# Mutating a minibinder against NADPH-dependent 7-cyano-7-deazaguanine reductase

The target is bacterial NADPH-dependent 7-cyano-7-deazaguanine reductase.

Target sequence: MTEKFRQLGSGETKYEYQVNPELLETFTNPYPDRPYKVTFTTQEVTSLCPITGQPDFYRITIRYIPARHCLESKSLKLYLFSFRQSGMFAETMANRILDDLVQVCGPRWMQVESVMNPRGGIGLTVVVEHGVDDLV

Starting binder sequence: SNMTIREFMYESFLEAFREVFGDMSEEEIEEIAEEIAEEFEDPYEEISEEEFNERMDAGADYLREQGFDEKELIVFRMMGAEIFKRYNQ

A model of the two together, with the target as the first chain:
Amino acid sequence: MTEKFRQLGSGETKYEYQVNPELLETFTNPYPDRPYKVTFTTQEVTSLCPITGQPDFYRITIRYIPARHCLESKSLKLYLFSFRQSGMFAETMANRILDDLVQVCGPRWMQVESVMNPRGGIGLTVVVEHGVDDLV
Amino acid sequence: SNMTIREFMYESFLEAFREVFGDMSEEEIEEIAEEIAEEFEDPYEEISEEEFNERMDAGADYLREQGFDEKELIVFRMMGAEIFKRYNQ
């Protein structure tokens, strides 16, 4: 991982602020044999519009059924902050979050719901899912 | 327009820390923002990227002494990069 916005001229390029899934941490699921759901709710995750460069604000809800690993919540907040300077469509952002979280914790099922604060009167909600929700 | 570089950095890091480290008390966040901002108490109103990074290095050392781990320091440097862009706008 390169984290060096000050490492110019050393054979490494200028480090850019970017989405960083290496921030994510997990812990071992204490109840791997009993399926249960965990929900994280955030209030104001920010990225940039890829067309205009203006900030977009999202309420992100992450629901999942852990298998062997659970997401650690403090690191999840750090990971979501890493989106602030990334130009992404809402659809891209929601899918990227799902893919990164699935790779890190390997859940039985996961849903990411992203609700964008409207800027032009059209509301946008993106819901993306991985796996099978076999809880009623 | 009427902010010194120190005042700009104080307000900027205060806001960023509230967003990311909101589990910390307001008093702790204010103290940290003040200590970081003191690194920018500089007679120059213009600051090069190299000078900014040197002061970020000092801020990171302070945060490490306060118990911040390496992933938190990565995010601190992301805050700094964004704040540097805003200051030069």

All structures and binding effects here are computed predictions, not laboratory measurements.

## Design 1

Binder E82, in helix 4, touches target R84 and Q85, forming a salt bridge and a hydrogen bond respectively. Is E to D at position 82 a predicted gain, loss or wash?

Result: A gain, and the new baseline. D82 keeps both bonds, and binder R77 now meets target Y17. The shorter acid may let the helix sit closer.

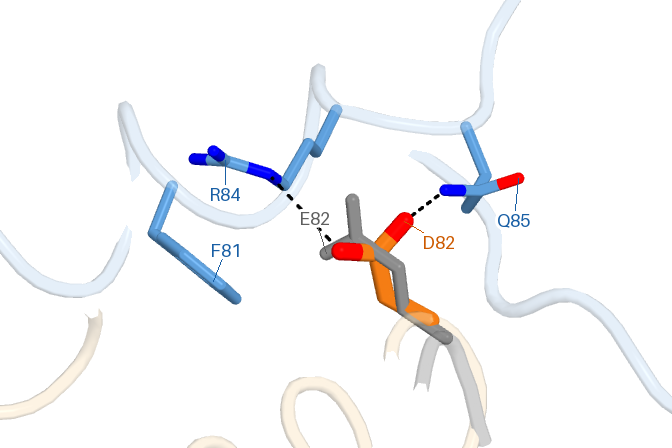
E to D at position 82 beside target F81, R84 and Q85, with the old side chain gray, the new orange and the target blue. Throughout, dashed lines are the polar contacts of just the one model drawn; the text follows the consensus of the predictions, so the two can differ.

## Design 2

Binder E49, in helix 3, grazes target K14 and Y15, while D82 bonds with target R84 and Q85. Does E to W at position 49, with D to W at 82, favour binding?

Result: It strongly disfavours predicted binding, leaving no reliable placement. Lost charge or added bulk at either site could be responsible.

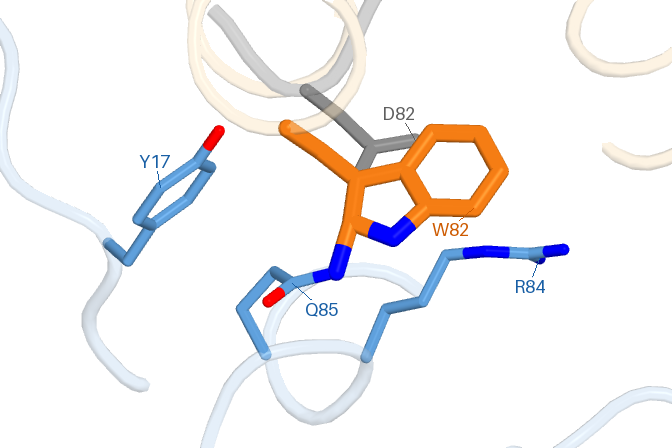
D to W at position 82, with target Y17, R84 and Q85.

## Design 3

Would E to R at position 49 alone, at the fringe of target K14 and Y15, strengthen, weaken or preserve binding?

Result: It greatly weakens it, by this estimate, and the binder's placement is uncertain. A positive charge may be unwelcome near target K14.

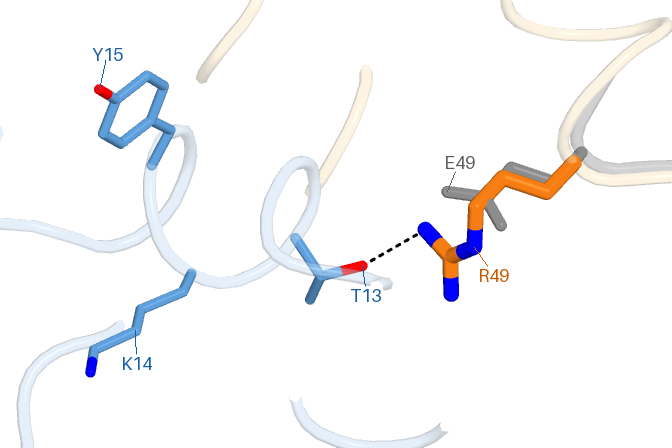
E to R at position 49, with target T13, K14 and Y15.

## Design 4

Binder N53 (helix 3) and F84 (helix 4) have no consistent target partners. Is N to D at position 53, with F to W at 84, a gain, loss or wash?

Result: A large predicted gain, and both enter the baseline. D53 forms a salt bridge with target K14 and a hydrogen bond with Y15. Binder W84, F52, A81 and the E49 backbone also engage that tyrosine, while R77 leaves target Y17. Enclosing Y15 probably helps, though the two mutations' shares are unresolved.

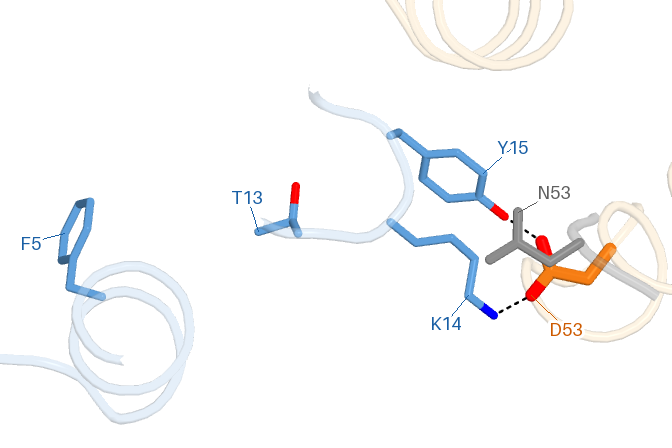
N to D at position 53, with target F5, T13, K14 and Y15.

## Design 5

Binder F52 rests against target Y15, and V75 against target L78 and F81. Does F to Y at position 52, with V to Q at 75, favour binding?

Result: It strongly disfavours it in the model, which finds no dependable arrangement. Either added polar group may be costly to bury.

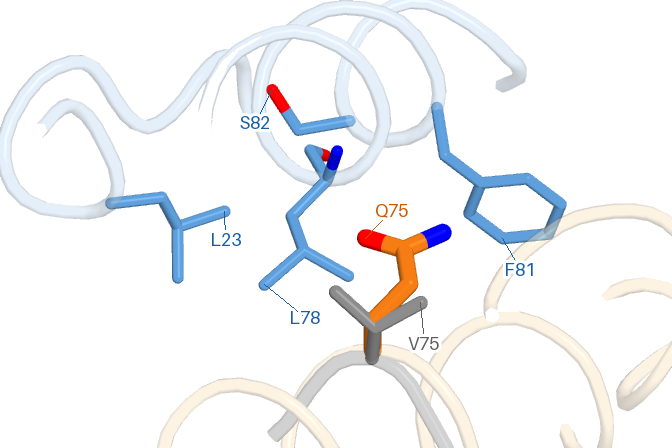
V to Q at position 75, overlaid on the baseline pose with target L23, L78, F81 and S82.

## Design 6

Binder D53 holds target K14 and Y15, while D82 now bonds with target Y17, R84 and Q85. What is your estimate for D to N at position 53 with D to E at 82?

Result: Predicted binding weakens greatly. N53 touches target Y15 but loses both bonds, E82 misses target Y17, and binder E49 and F52 leave Y15. W84 evidently cannot sustain the advantage without these aspartates.

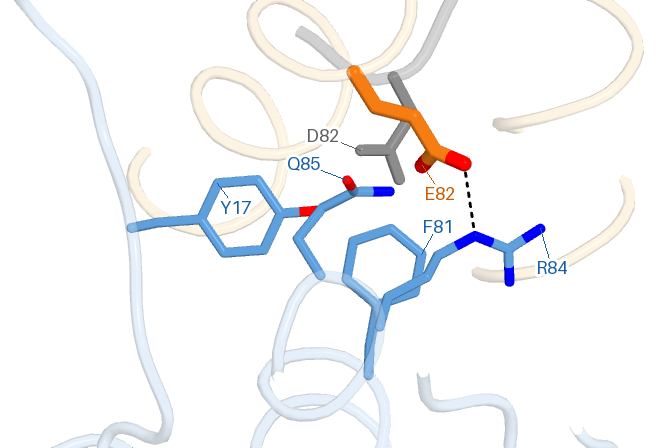
D to E at position 82, with target Y17, F81, R84 and Q85.

## Design 7

Binder G59, in helix 3, makes no regular target contact. Is G to L at position 59 a gain, loss or wash?

Result: A large predicted loss. L59 also finds no partner, yet binder W84 and the E49 backbone release target Y15, and D82 loses its hydrogen bond to target Y17. The added bulk may shift the binder's own helices.

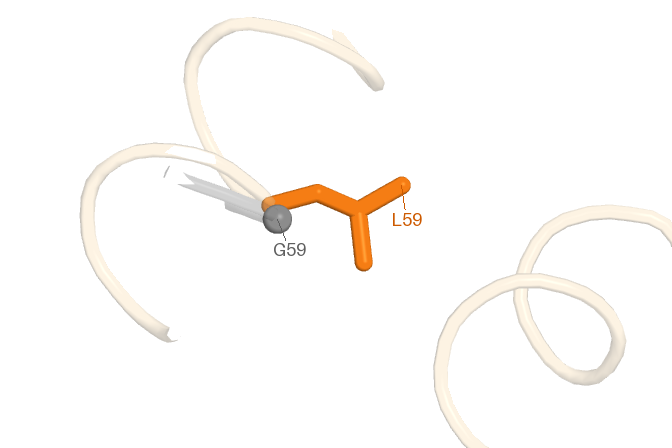
G to L at position 59, with no target residue near enough to draw.

## Design 8

Binder E19, in helix 1, touches target F81 and pairs with R84, while E49 contacts target Y15. Does E to D at position 19, with E to R at 49, favour binding?

Result: It disfavours predicted binding. Neither replacement holds a contact, and binder F21 leaves target L78. D19 may be too short, and R49 again brings positive charge toward target K14.

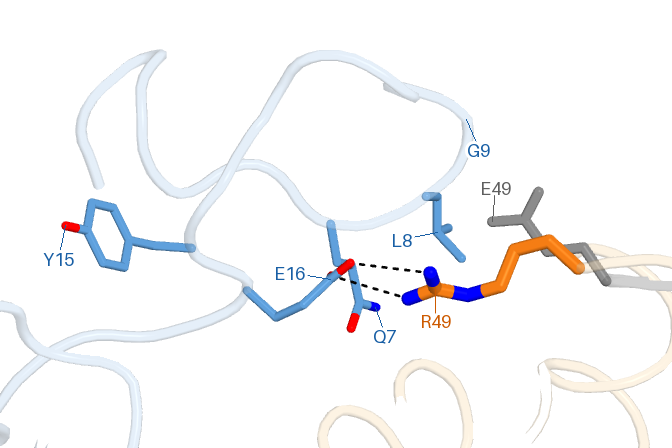
E to R at position 49, with target Q7, L8, G9, Y15 and E16.

## Design 9

Binder D53 bonds with target K14 and Y15. Would D to E at position 53 strengthen, weaken or preserve binding?

Result: It greatly weakens it, by this estimate. E53 keeps the salt bridge and touches Y15, but loses the hydrogen bond. Length seems to matter as well as charge.

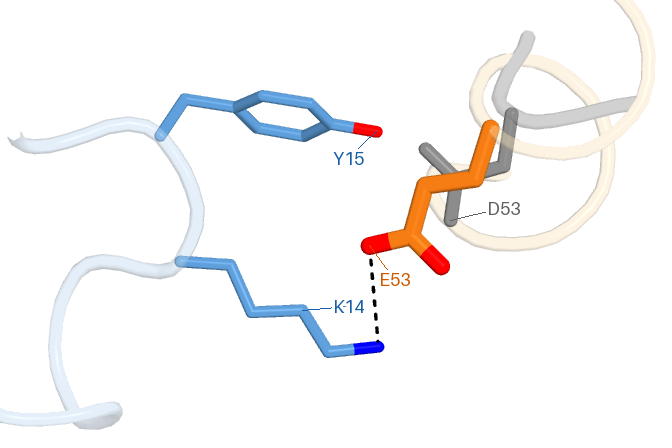
D to E at position 53, with target K14 and Y15.

## Design 10

Binder V75 lies against target L78 and F81, and K85 hydrogen-bonds to the target's Y15 backbone. Is V to T at position 75, with K to R at 85, a gain, loss or wash?

Result: A large predicted loss, without a trustworthy pose. As in design 5, position 75 turns polar against a hydrophobic patch, but the bulkier R85 could also contribute.

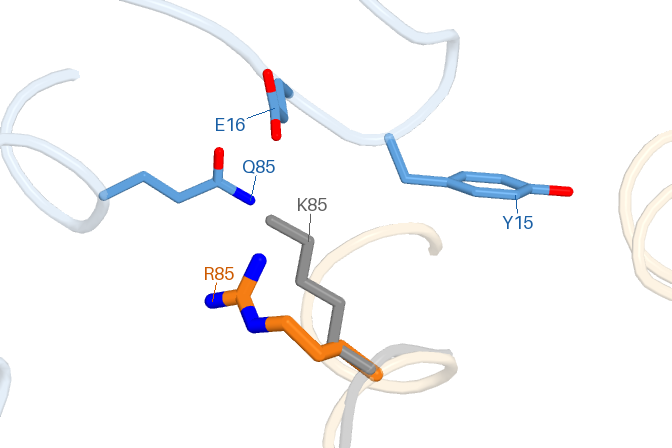
K to R at position 85, overlaid on the baseline pose with target Y15, E16 and Q85.

## Design 11

Binder I74, in helix 4, leans on target L23. Does I to V at position 74 favour binding?

Result: It disfavours it in the prediction. V74 still reaches L23, but binder E49 loses its backbone bond to target Y15. One carbon fewer may loosen the fit.

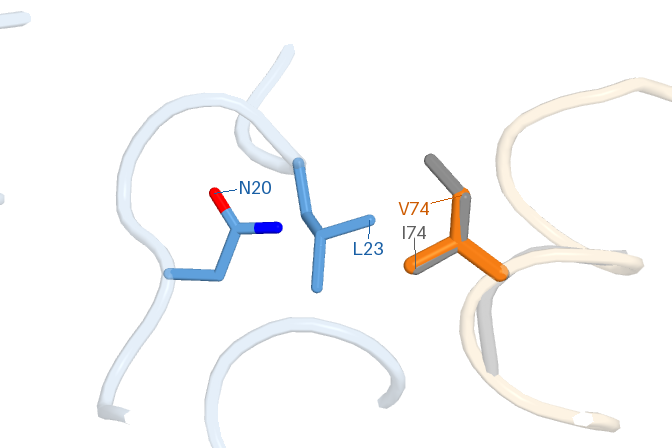
I to V at position 74, with target N20 and L23.

## Design 12

Binder K71 touches target L23, bonds to the E22 backbone and forms a salt bridge with E25. What is your estimate for K to L at position 71?

Result: Predicted binding weakens greatly. L71 still touches target L23 and E25 but makes neither bond, and binder F21 leaves target L78. The charged tip probably anchors this loop.

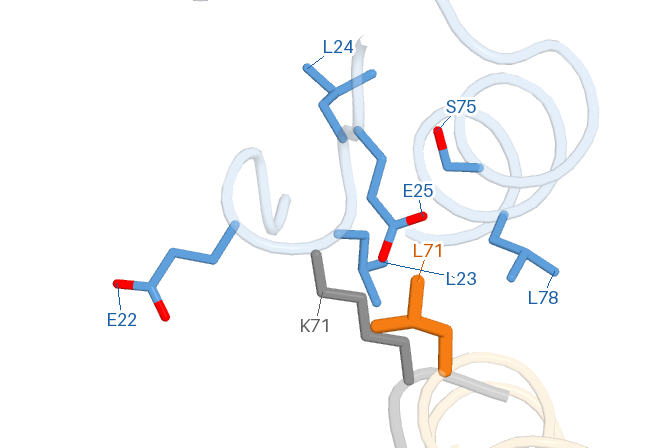
K to L at position 71, with target E22, L23, L24 and E25.

## Design 13

Binder E72, in helix 4, forms a salt bridge with target K74. Is E to K at position 72 a gain, loss or wash?

Result: A large predicted loss, with no credible docking. Repulsion between the two lysines is the likely cause.

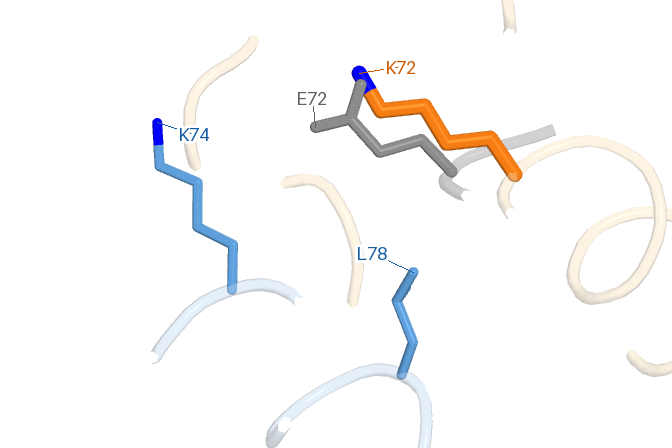
E to K at position 72, with target K74 and L78.

## Design 14

Binder M78 nestles among target Y17, F81 and S82. Does M to F at position 78 favour binding?

Result: It strongly disfavours predicted binding, and the model cannot settle on a complex. A rigid ring may not fit where flexible methionine does.

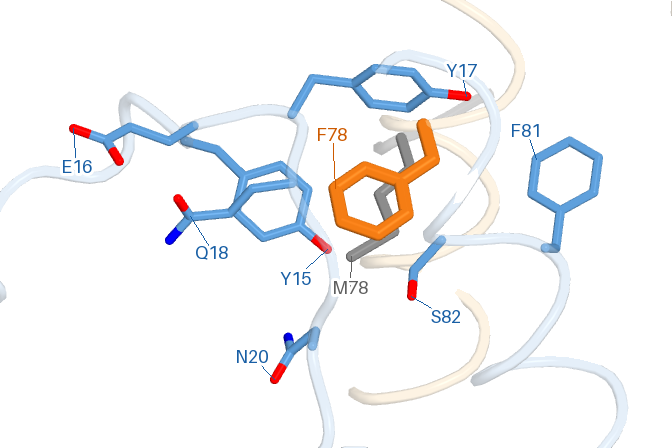
M to F at position 78, with target residues including Y17, F81 and S82.

## Design 15

Binder F52 contacts target Y15, and D82 bonds with target Y17, R84 and Q85. Would F to Y at position 52, with D to S at 82, strengthen, weaken or preserve binding?

Result: It greatly weakens it, by this estimate, leaving the pose in doubt. Serine cannot form the salt bridge, but Y52, shared with design 5, is also a suspect.

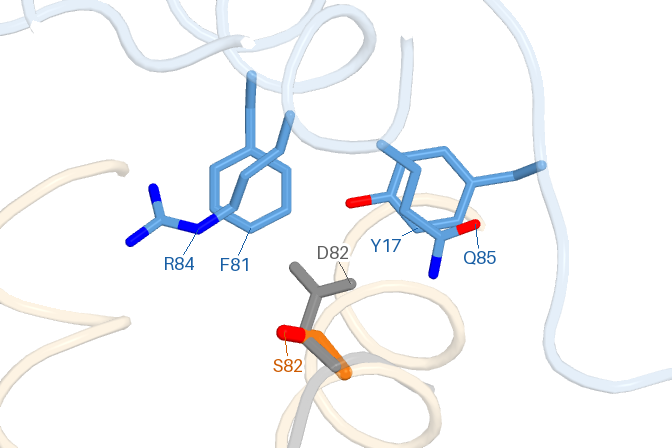
D to S at position 82, overlaid on the baseline pose with target Y17, F81, R84 and Q85.

## Design 16

Binder A16 (helix 1) and E70 (helix 4) lack lasting target contacts. Is A to L at position 16, with E to D at 70, a gain, loss or wash?

Result: A predicted gain, and both join the baseline. L16 reaches target F81, while D70 remains unengaged. Binder E72 adds contact with target L78, although E49 loses its backbone bond to target Y15. Covering F81 is a plausible benefit, but neither mutation is tested alone.

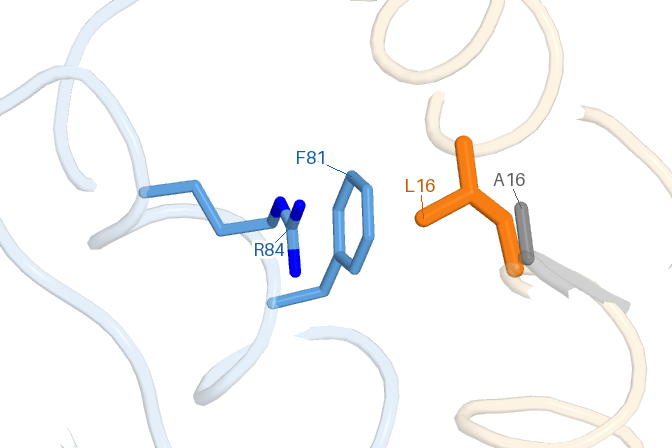
A to L at position 16, with target F81 and R84.

## Design 17

Binder D53 bonds with target K14 and Y15, while E72 pairs with target K74 and touches L78. Does D to E at position 53, with E to D at 72, favour binding?

Result: It disfavours predicted binding. E53 switches from target K14 to R6 and makes a backbone hydrogen bond with Y15. D72 keeps its salt bridge but leaves target L78. Both acids may be the wrong length.

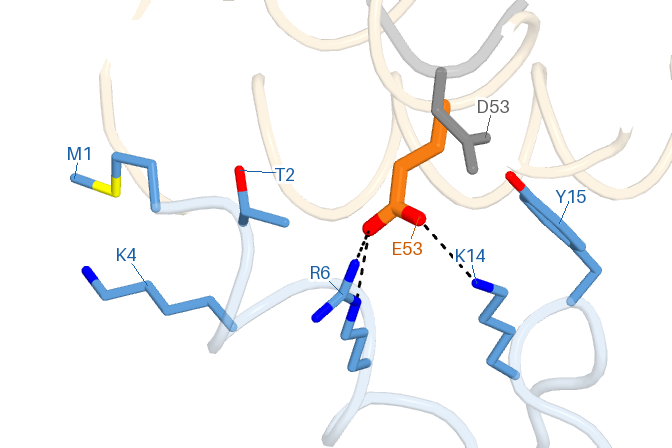
D to E at position 53, with target residues including R6, K14 and Y15.

## What this target wants from a binder

Design 16 is the best overall, predicted to bind far better than the start, with a confidently modelled interface. It carries L16, D53, D70, D82 and W84.

Final binder sequence: SNMTIREFMYESFLELFREVFGDMSEEEIEEIAEEIAEEFEDPYEEISEEEFDERMDAGADYLREQGFDDKELIVFRMMGADIWKRYNQ

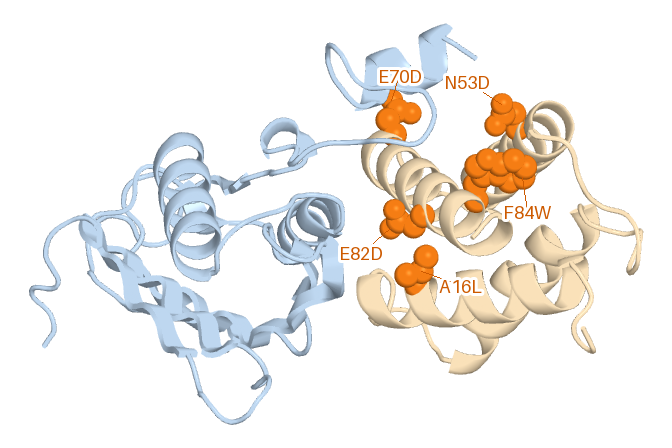
The final complex, with the target pale blue, the binder pale orange and the mutated side chains as orange spheres.

The predictions favour a hydrophobic centre. Binder L16, V20, I74, V75, M78 and M79 cover the patch formed by target L23, L78 and F81, while binder F52, A81, W84 and K85 gather around target Y15.

Around these, they favour matched charges of suitable length: binder D53 for target K14 and Y15, D82 for target Y17, R84 and Q85, E19 for target R84, E72 for target K74, and K71 for the target's E22–E25 stretch.

They argue against positive charge at binder positions 49 and 72, a longer acid at 53, leucine at 59 or 71, a smaller residue at 74 and phenylalanine at 78. Polar groups at 52 and 75 and loss of the acid at 82 also look unfavourable, though those appear only alongside other mutations.